Designing a minibinder against a ferritin-like domain-containing protein

The target is a ferritin-like domain-containing protein from Chloroflexota.

Target sequence: MPSELYEQIVSQRGKLENLMNKLPGFKGYHEKQARRTADRMLREHLASEIERHITRFGRIQNELLDGGKGLKYMSRAREVKSKLQMYHDKVATAAPKYSGMFEEIKITEDTLDRIYAFDEAQLRYILQFDTVMDQLAAAVDSGEGIEEAMDAVYDVAAEAADAFDLRDDEITNIGKMS

Starting binder sequence: MSPELERALELLERYYPPEAVREMREAVESFPPDGTSALFVELFRIAMRYSRRARGNREARKEAMRRLLSAVVEARR

The two are predicted to dock like this:
């Protein structure tokens, strides 16, 4: 019979599909002319979702300060907010590319699958922020595990930023290392 | 496991403790072929969990990870 872990996995798949359905250009890299638009739509969607999480973190940080424990965690909360902002800025300010995927006419299915896996991984990170923000909010409410919950938010942001860097490198280098 | 995957995992041993590479190998071997994006997330999660014990600079470790991810996709085509 399905375990609770299996049920969580199935639920997350449905949330992932919902996010993908909000992107009309998702997996739209087959046609060369559409690739810049599809990439832009993904990056704009990610930036919007990251902004939502930054706003939520700010509200949780204010609740922590209002509860009288904010001085203990103030420095870490600033580091977490800074990391979230750096991830957002990396995504939002990514420069248009004039090489790689955007100029290459011959893109193999293996290469497309690699790029699509990076796009899906970014959306999975967006879902993970919901989880770690819920955990942080709960930790602030209880007064226990706050530092660990902040570390979890920081780690998701760092992981997502690294994955985005590798996505950007992959897109830029298509066709250069044939 | 493909030779390219094996070489990529061996490269990661230069930067991560054996425990981390063992976990990465287990993930590569256990995730289904249609789970590549989830596998990417898991591999980055493992790398972050061991980051304080990792060696080399951050850019070198990211390049080693890139090679692993590329090898994963090639092996699953």
């Amino acid at each position: 019979m399905p375990s609770e872990l299996y049920e969580q996995i199935v639920s997350q798949r449905g949330k992932l599909e919902n996010l993908m359905n909000k992107l009309p250009g998702f997996k739209g890299y087959h046609e060369k002319q559409a690739r810049r638009t599809a990439d832009r739509m993904l990056r704009e969607h990610l930036a919007s979702e990251i902004e939502r999480h930054i706003t939520r973190f700010g509200r949780i940080q204010n609740e922590l300060l209002d509860g009288g424990k904010g001085l203990k965690y103030m420095s870490r909360a600033r580091e977490v907010k800074s990391k979230l902002q750096m991830y957002h800025d990396k995504v939002a300010t990514a420069a248009p590319k004039y090489s790689g995927m955007f100029e290459e006419i011959k893109i193999t299915e293996d290469t497309l699958d690699r790029i699509y896996a990076f796009d899906e991984a970014q959306l999975r990170y967006i879902l993970q922020f919901d989880t770690v923000m819920d955990q942080l909010a709960a930790a602030v409410d209880s007064g226990e595990g706050i530092e660990e919950a902040m570390d979890a938010v920081y780690d998701v942001a760092a992981e997502a930023a690294d994955a985005f860097d590798l996505r950007d490198d992959e897109i830029t280098n298509i066709g250069k290392m044939s | 496991m493909s030779p390219e995957l094996e070489r990529a995992l061996e490269l990661l041993e230069r930067y991560y403790p054996p425990e981390a590479v063992r976990e990465m190998r287990e993930a590569v071997e256990s995730f289904p072929p249609d789970g590549t994006s989830a596998l990417f997330v898991e591999l980055f999660r493992i790398a972050m969990r061991y980051s304080r014990r990792a060696r080399g600079n951050r850019e070198a470790r990211k390049e080693a990870m890139r090679r692993l991810l590329s090898a994963v996709v090639e092996a699953r085509r």

Every structure and change in binding described here is predicted, not measured.

Round 1. The mutation R77N changes the binder's last residue, a loop arginine resting against target D110. The variant is expected to be a much stronger binder and becomes the parent sequence. N77 hydrogen-bonds to target D110 and D113, so a short amide probably fits these carboxylates better than a long cation. New contacts elsewhere, including a salt bridge from binder D34 to target R13, may contribute.

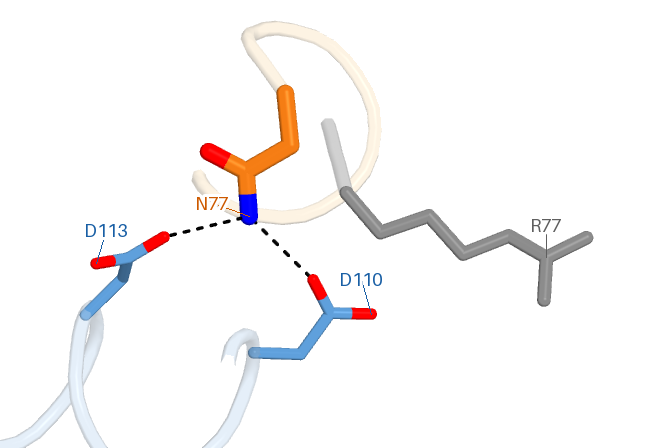
R77N beside target D110 and D113, with the old side chain gray, the new one orange and target residues blue. Dashes in these pictures mark polar contacts in a single prediction; the text counts only contacts that most of the models share.

Round 2. M48R replaces a helix 3 methionine that touches target A158 and E159. It is predicted to strengthen binding greatly and is carried forward. The arginine keeps both contacts, reaches target Y154 and forms a salt bridge with D155. Its length and charge likely suit this acidic patch.

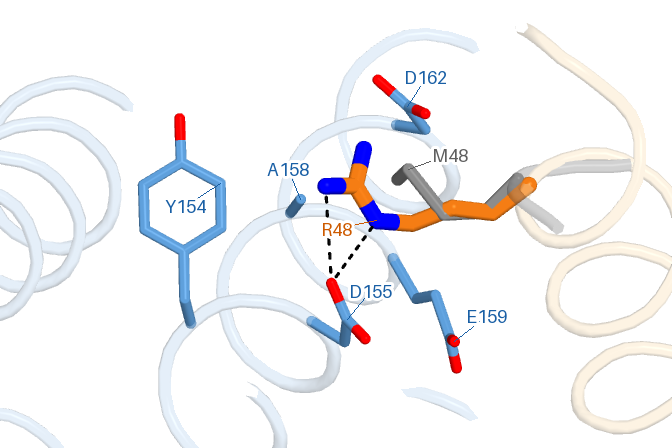
M48R with target Y154, D155, A158, E159 and D162.

Round 3. K62R alters a helix 4 lysine that lies against target L166 and pairs with D169. Predicted binding hardly changes, and the parent sequence stays. Arginine preserves both interactions and adds a hydrogen bond to the backbone of target D165, but either cation seems sufficient.

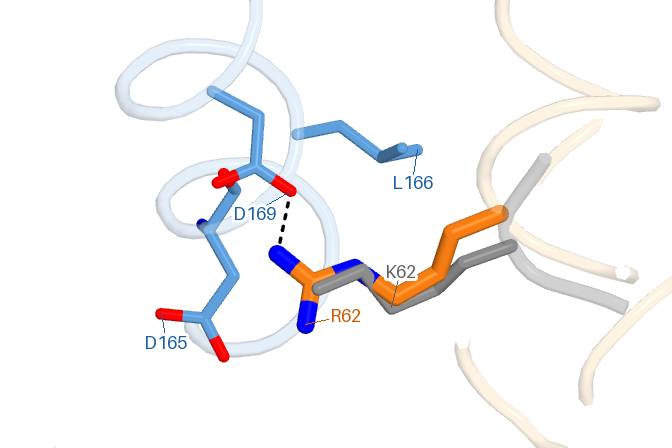
K62R with target D165, L166 and D169.

Round 4. R45E reverses the charge of a helix 3 residue touching target E159. A weaker binder is expected, so R45 remains. The glutamate still meets E159, and the two acids probably repel.

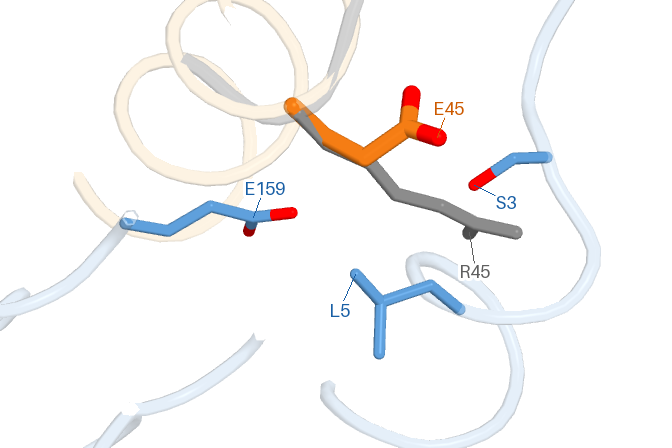
R45E with target S3, L5 and E159.

Round 5. R66L and E74Y come together in helix 4, where R66 contacts target L166 and E74 sits near the similarly charged target D110. The pair is predicted to be tolerated without benefit and is not kept. L66 touches target F118 as well as L166, while Y74 only grazes D110. Added hydrophobic contact and less repulsion both look helpful, so the contacts do not readily explain the result.

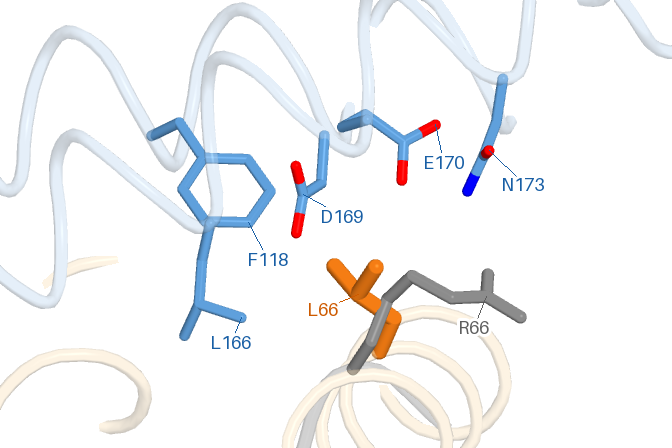
R66L with target F118, L166 and nearby residues.

Round 6. A38S and R45S change helix 3 residues that touch target R124 and E159, respectively. Together they are predicted to weaken binding greatly, and both are dropped. S38 hydrogen-bonds to R124, but S45 scarcely reaches E159. Losing the arginine is a plausible cause, given round 4, although the two effects cannot be separated.

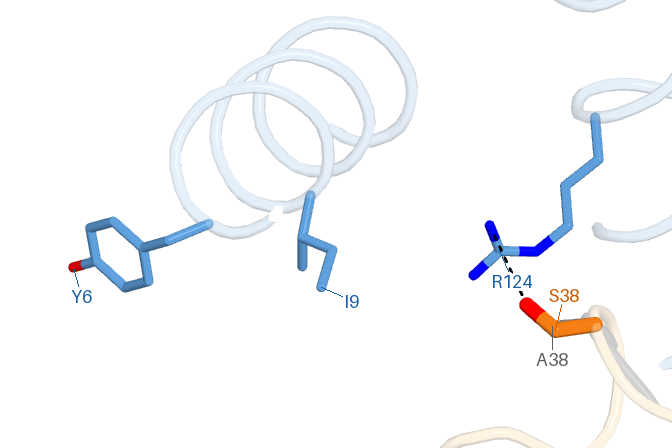
A38S with target Y6, I9 and R124.

Round 7. E42Q neutralizes a helix 3 glutamate with no consistent target contact. Binding is expected to stay about the same, and the parent sequence is retained. Q42 just brushes target L5, suggesting a peripheral position.

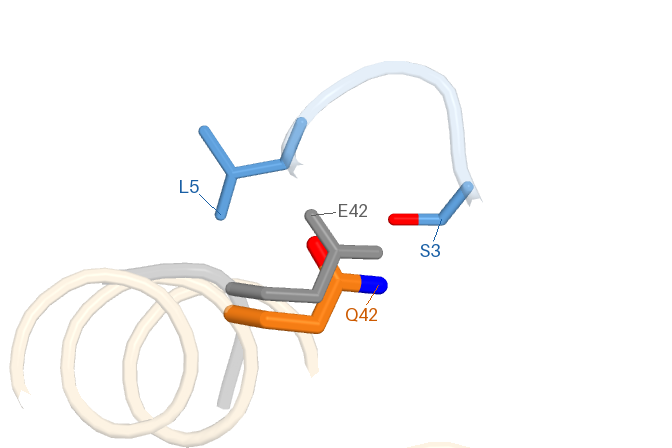
E42Q with target S3 and L5.

Round 8. R66L is paired with S70A in helix 4, where R66 meets target L166 and S70 lightly touches target R114. The pair is predicted to be advantageous and enters the parent sequence. L66 spans target F118 and L166, A70 settles against R114, and binder R45 gains a salt bridge to target E159, though binder R48 loses its packing against target Y154 and D155. Better nonpolar packing may explain the gain, but neither mutation is tested alone.

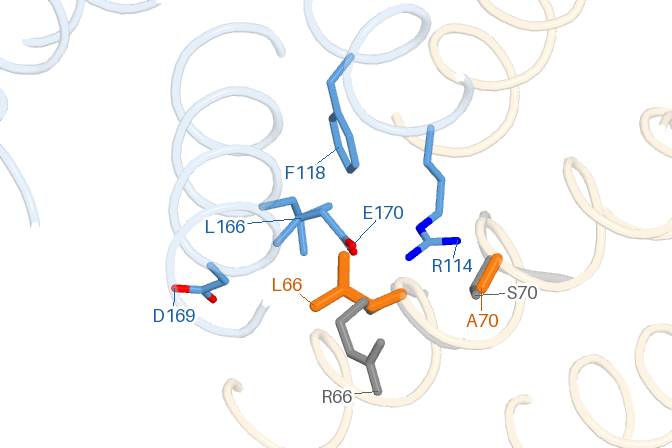
R66L and S70A with target R114, F118, L166, D169 and E170.

Round 9. R45Y replaces the helix 3 arginine that now pairs with target E159 and hydrogen-bonds to Q128. This is predicted to be very damaging and is discarded. The variant cannot be placed reliably on the target, so its contacts are unknown. As in rounds 4 and 6, removing the positive charge beside E159 may be the cost.

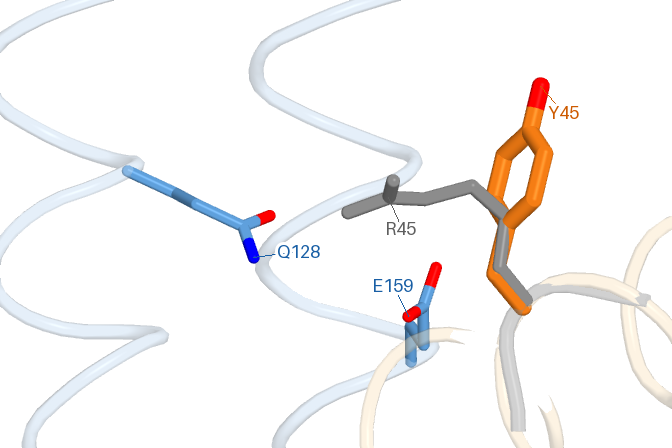
R45Y laid onto the parent's pose, with target Q128 and E159.

Round 10. F31L changes a binder loop residue lying against target L5 and I9. The mutation is predicted to be tolerated, with no gain, and F31 stays. Leucine holds both contacts, which suggests that hydrophobicity matters more here than an aromatic ring.

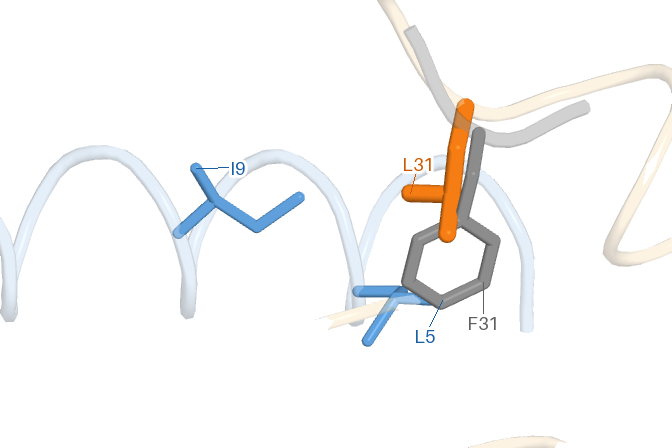
F31L with target L5 and I9.

Round 11. F44L makes the same substitution in helix 3, where the ring touches target F118, Y125, E159, A163 and L166. The variant is expected to be a weaker binder and is set aside. Leucine retains only A163 and L166, probably because it is too small to span this site.

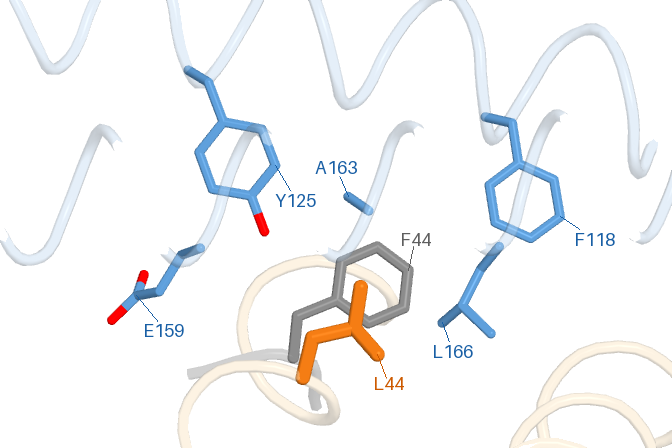
F44L with target F118, Y125, E159, A163 and L166.

Round 12. A38R replaces a helix 3 alanine next to target I9 and R124. It is predicted to weaken binding sharply, so alanine stays. The new arginine lies close to the positively charged R124, the binder shifts, and the salt bridge from binder D34 to target R13 disappears. Crowding and repulsion are both likely causes.

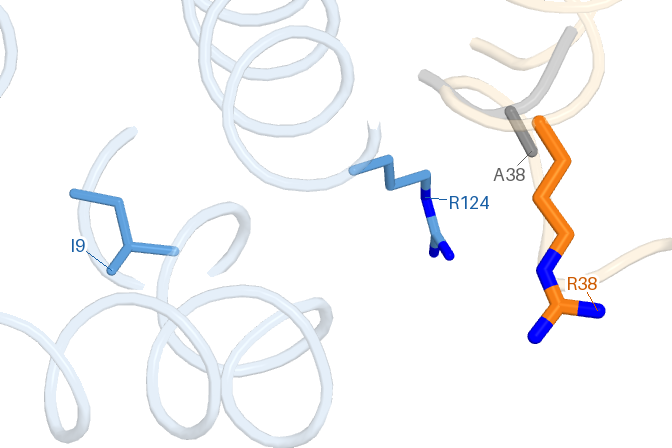
A38R with target I9 and R124.

Round 13. V41F and R48I alter helix 3, where V41 sits among target A121, R124 and Y125, and R48 touches target E159. A much weaker binder is expected, and neither mutation is kept. No dependable model of the complex emerges. Phenylalanine may overfill the valine's site, or isoleucine may suit the acidic patch poorly, but neither can be singled out.

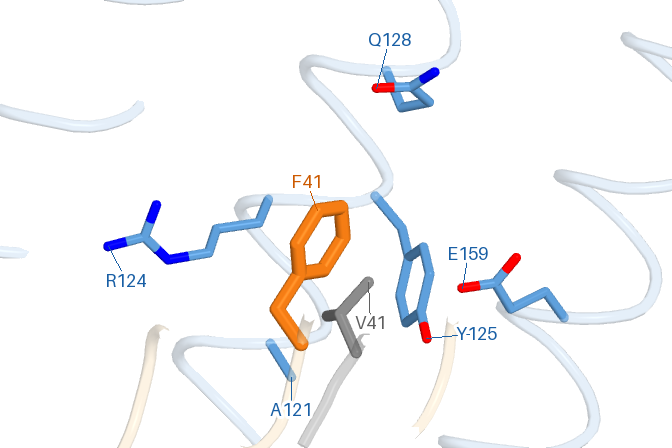
V41F with target A121, R124, Y125, Q128 and E159.

Round 14. L69M changes a helix 4 leucine in contact with target F118. The mutation is predicted to be damaging and is left out. Methionine touches both F118 and L166 of the target, while binder P32 loses contact with target I9. That loss also occurs in the neutral round 10, so the contacts offer no clear explanation.

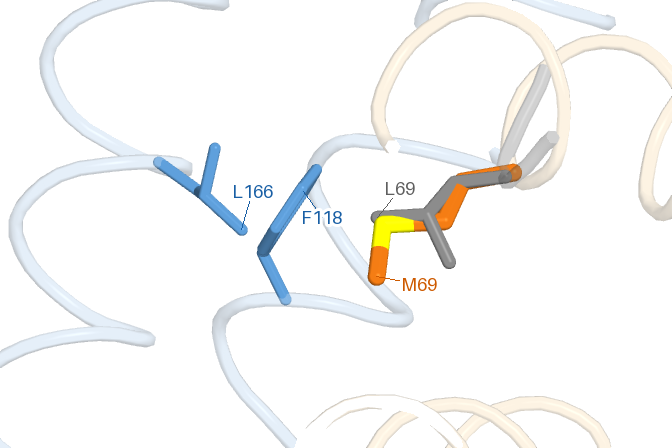
L69M with target F118 and L166.

Round 15. F40Y and R48Y place tyrosines in helix 3, where F40 meets target A117 and F118, and R48 meets target E159. Predicted binding is about level, and the parent sequence stands. Y40 keeps the same partners, while Y48 lies along target D155, A158 and E159 and hydrogen-bonds to D155. Position 48 may therefore need reach and a hydrogen-bond donor more than a charge.

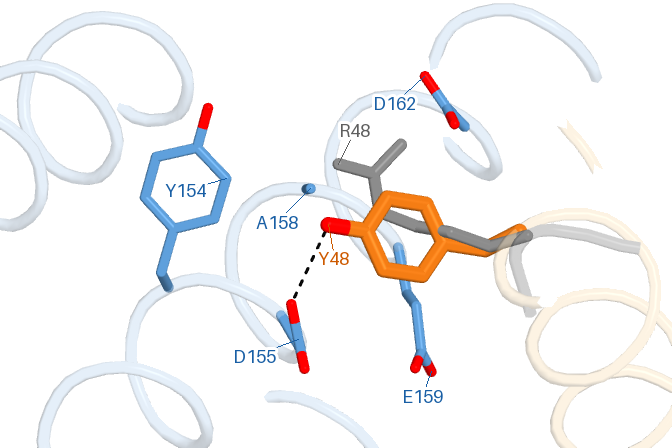
R48Y with target Y154, D155, A158, E159 and D162.

The best design is the one from round 8. It carries M48R, R66L, S70A and R77N, has a confidently modelled interface, and is expected to be a much stronger binder than the starting design.

Final binder sequence: MSPELERALELLERYYPPEAVREMREAVESFPPDGTSALFVELFRIARRYSRRARGNREARKEAMLRLLAAVVEARN

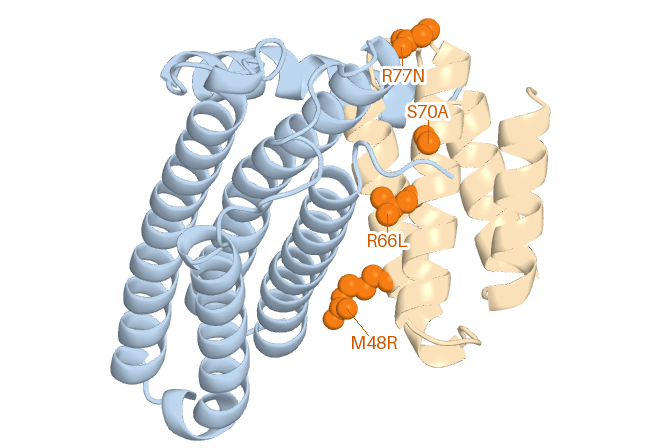
The final complex, with the target pale blue, the binder pale orange and the mutated side chains as orange spheres.

Against this target, the predictions favor a hydrophobic center on binder helices 3 and 4. F40, V41, F44, L66 and L69 together cover target A117, F118, A121, Y125, A163 and L166. Phenylalanine is preferred to leucine at binder position 44, and leucine to methionine at 69, while L66 and A70 are favored as a pair. At loop position 31, either phenylalanine or leucine serves.

Around that center, the predictions favor polar partners for the target's acids: arginine at binder position 45 for E159, a long hydrogen-bond donor at 48 near D155 and E159, a cation at 62 for D169, and asparagine at 77 for D110 and D113. They argue against replacing binder R45, putting a bulky cation at 38 beside target R124, or combining a larger residue at 41 with a branched nonpolar one at 48.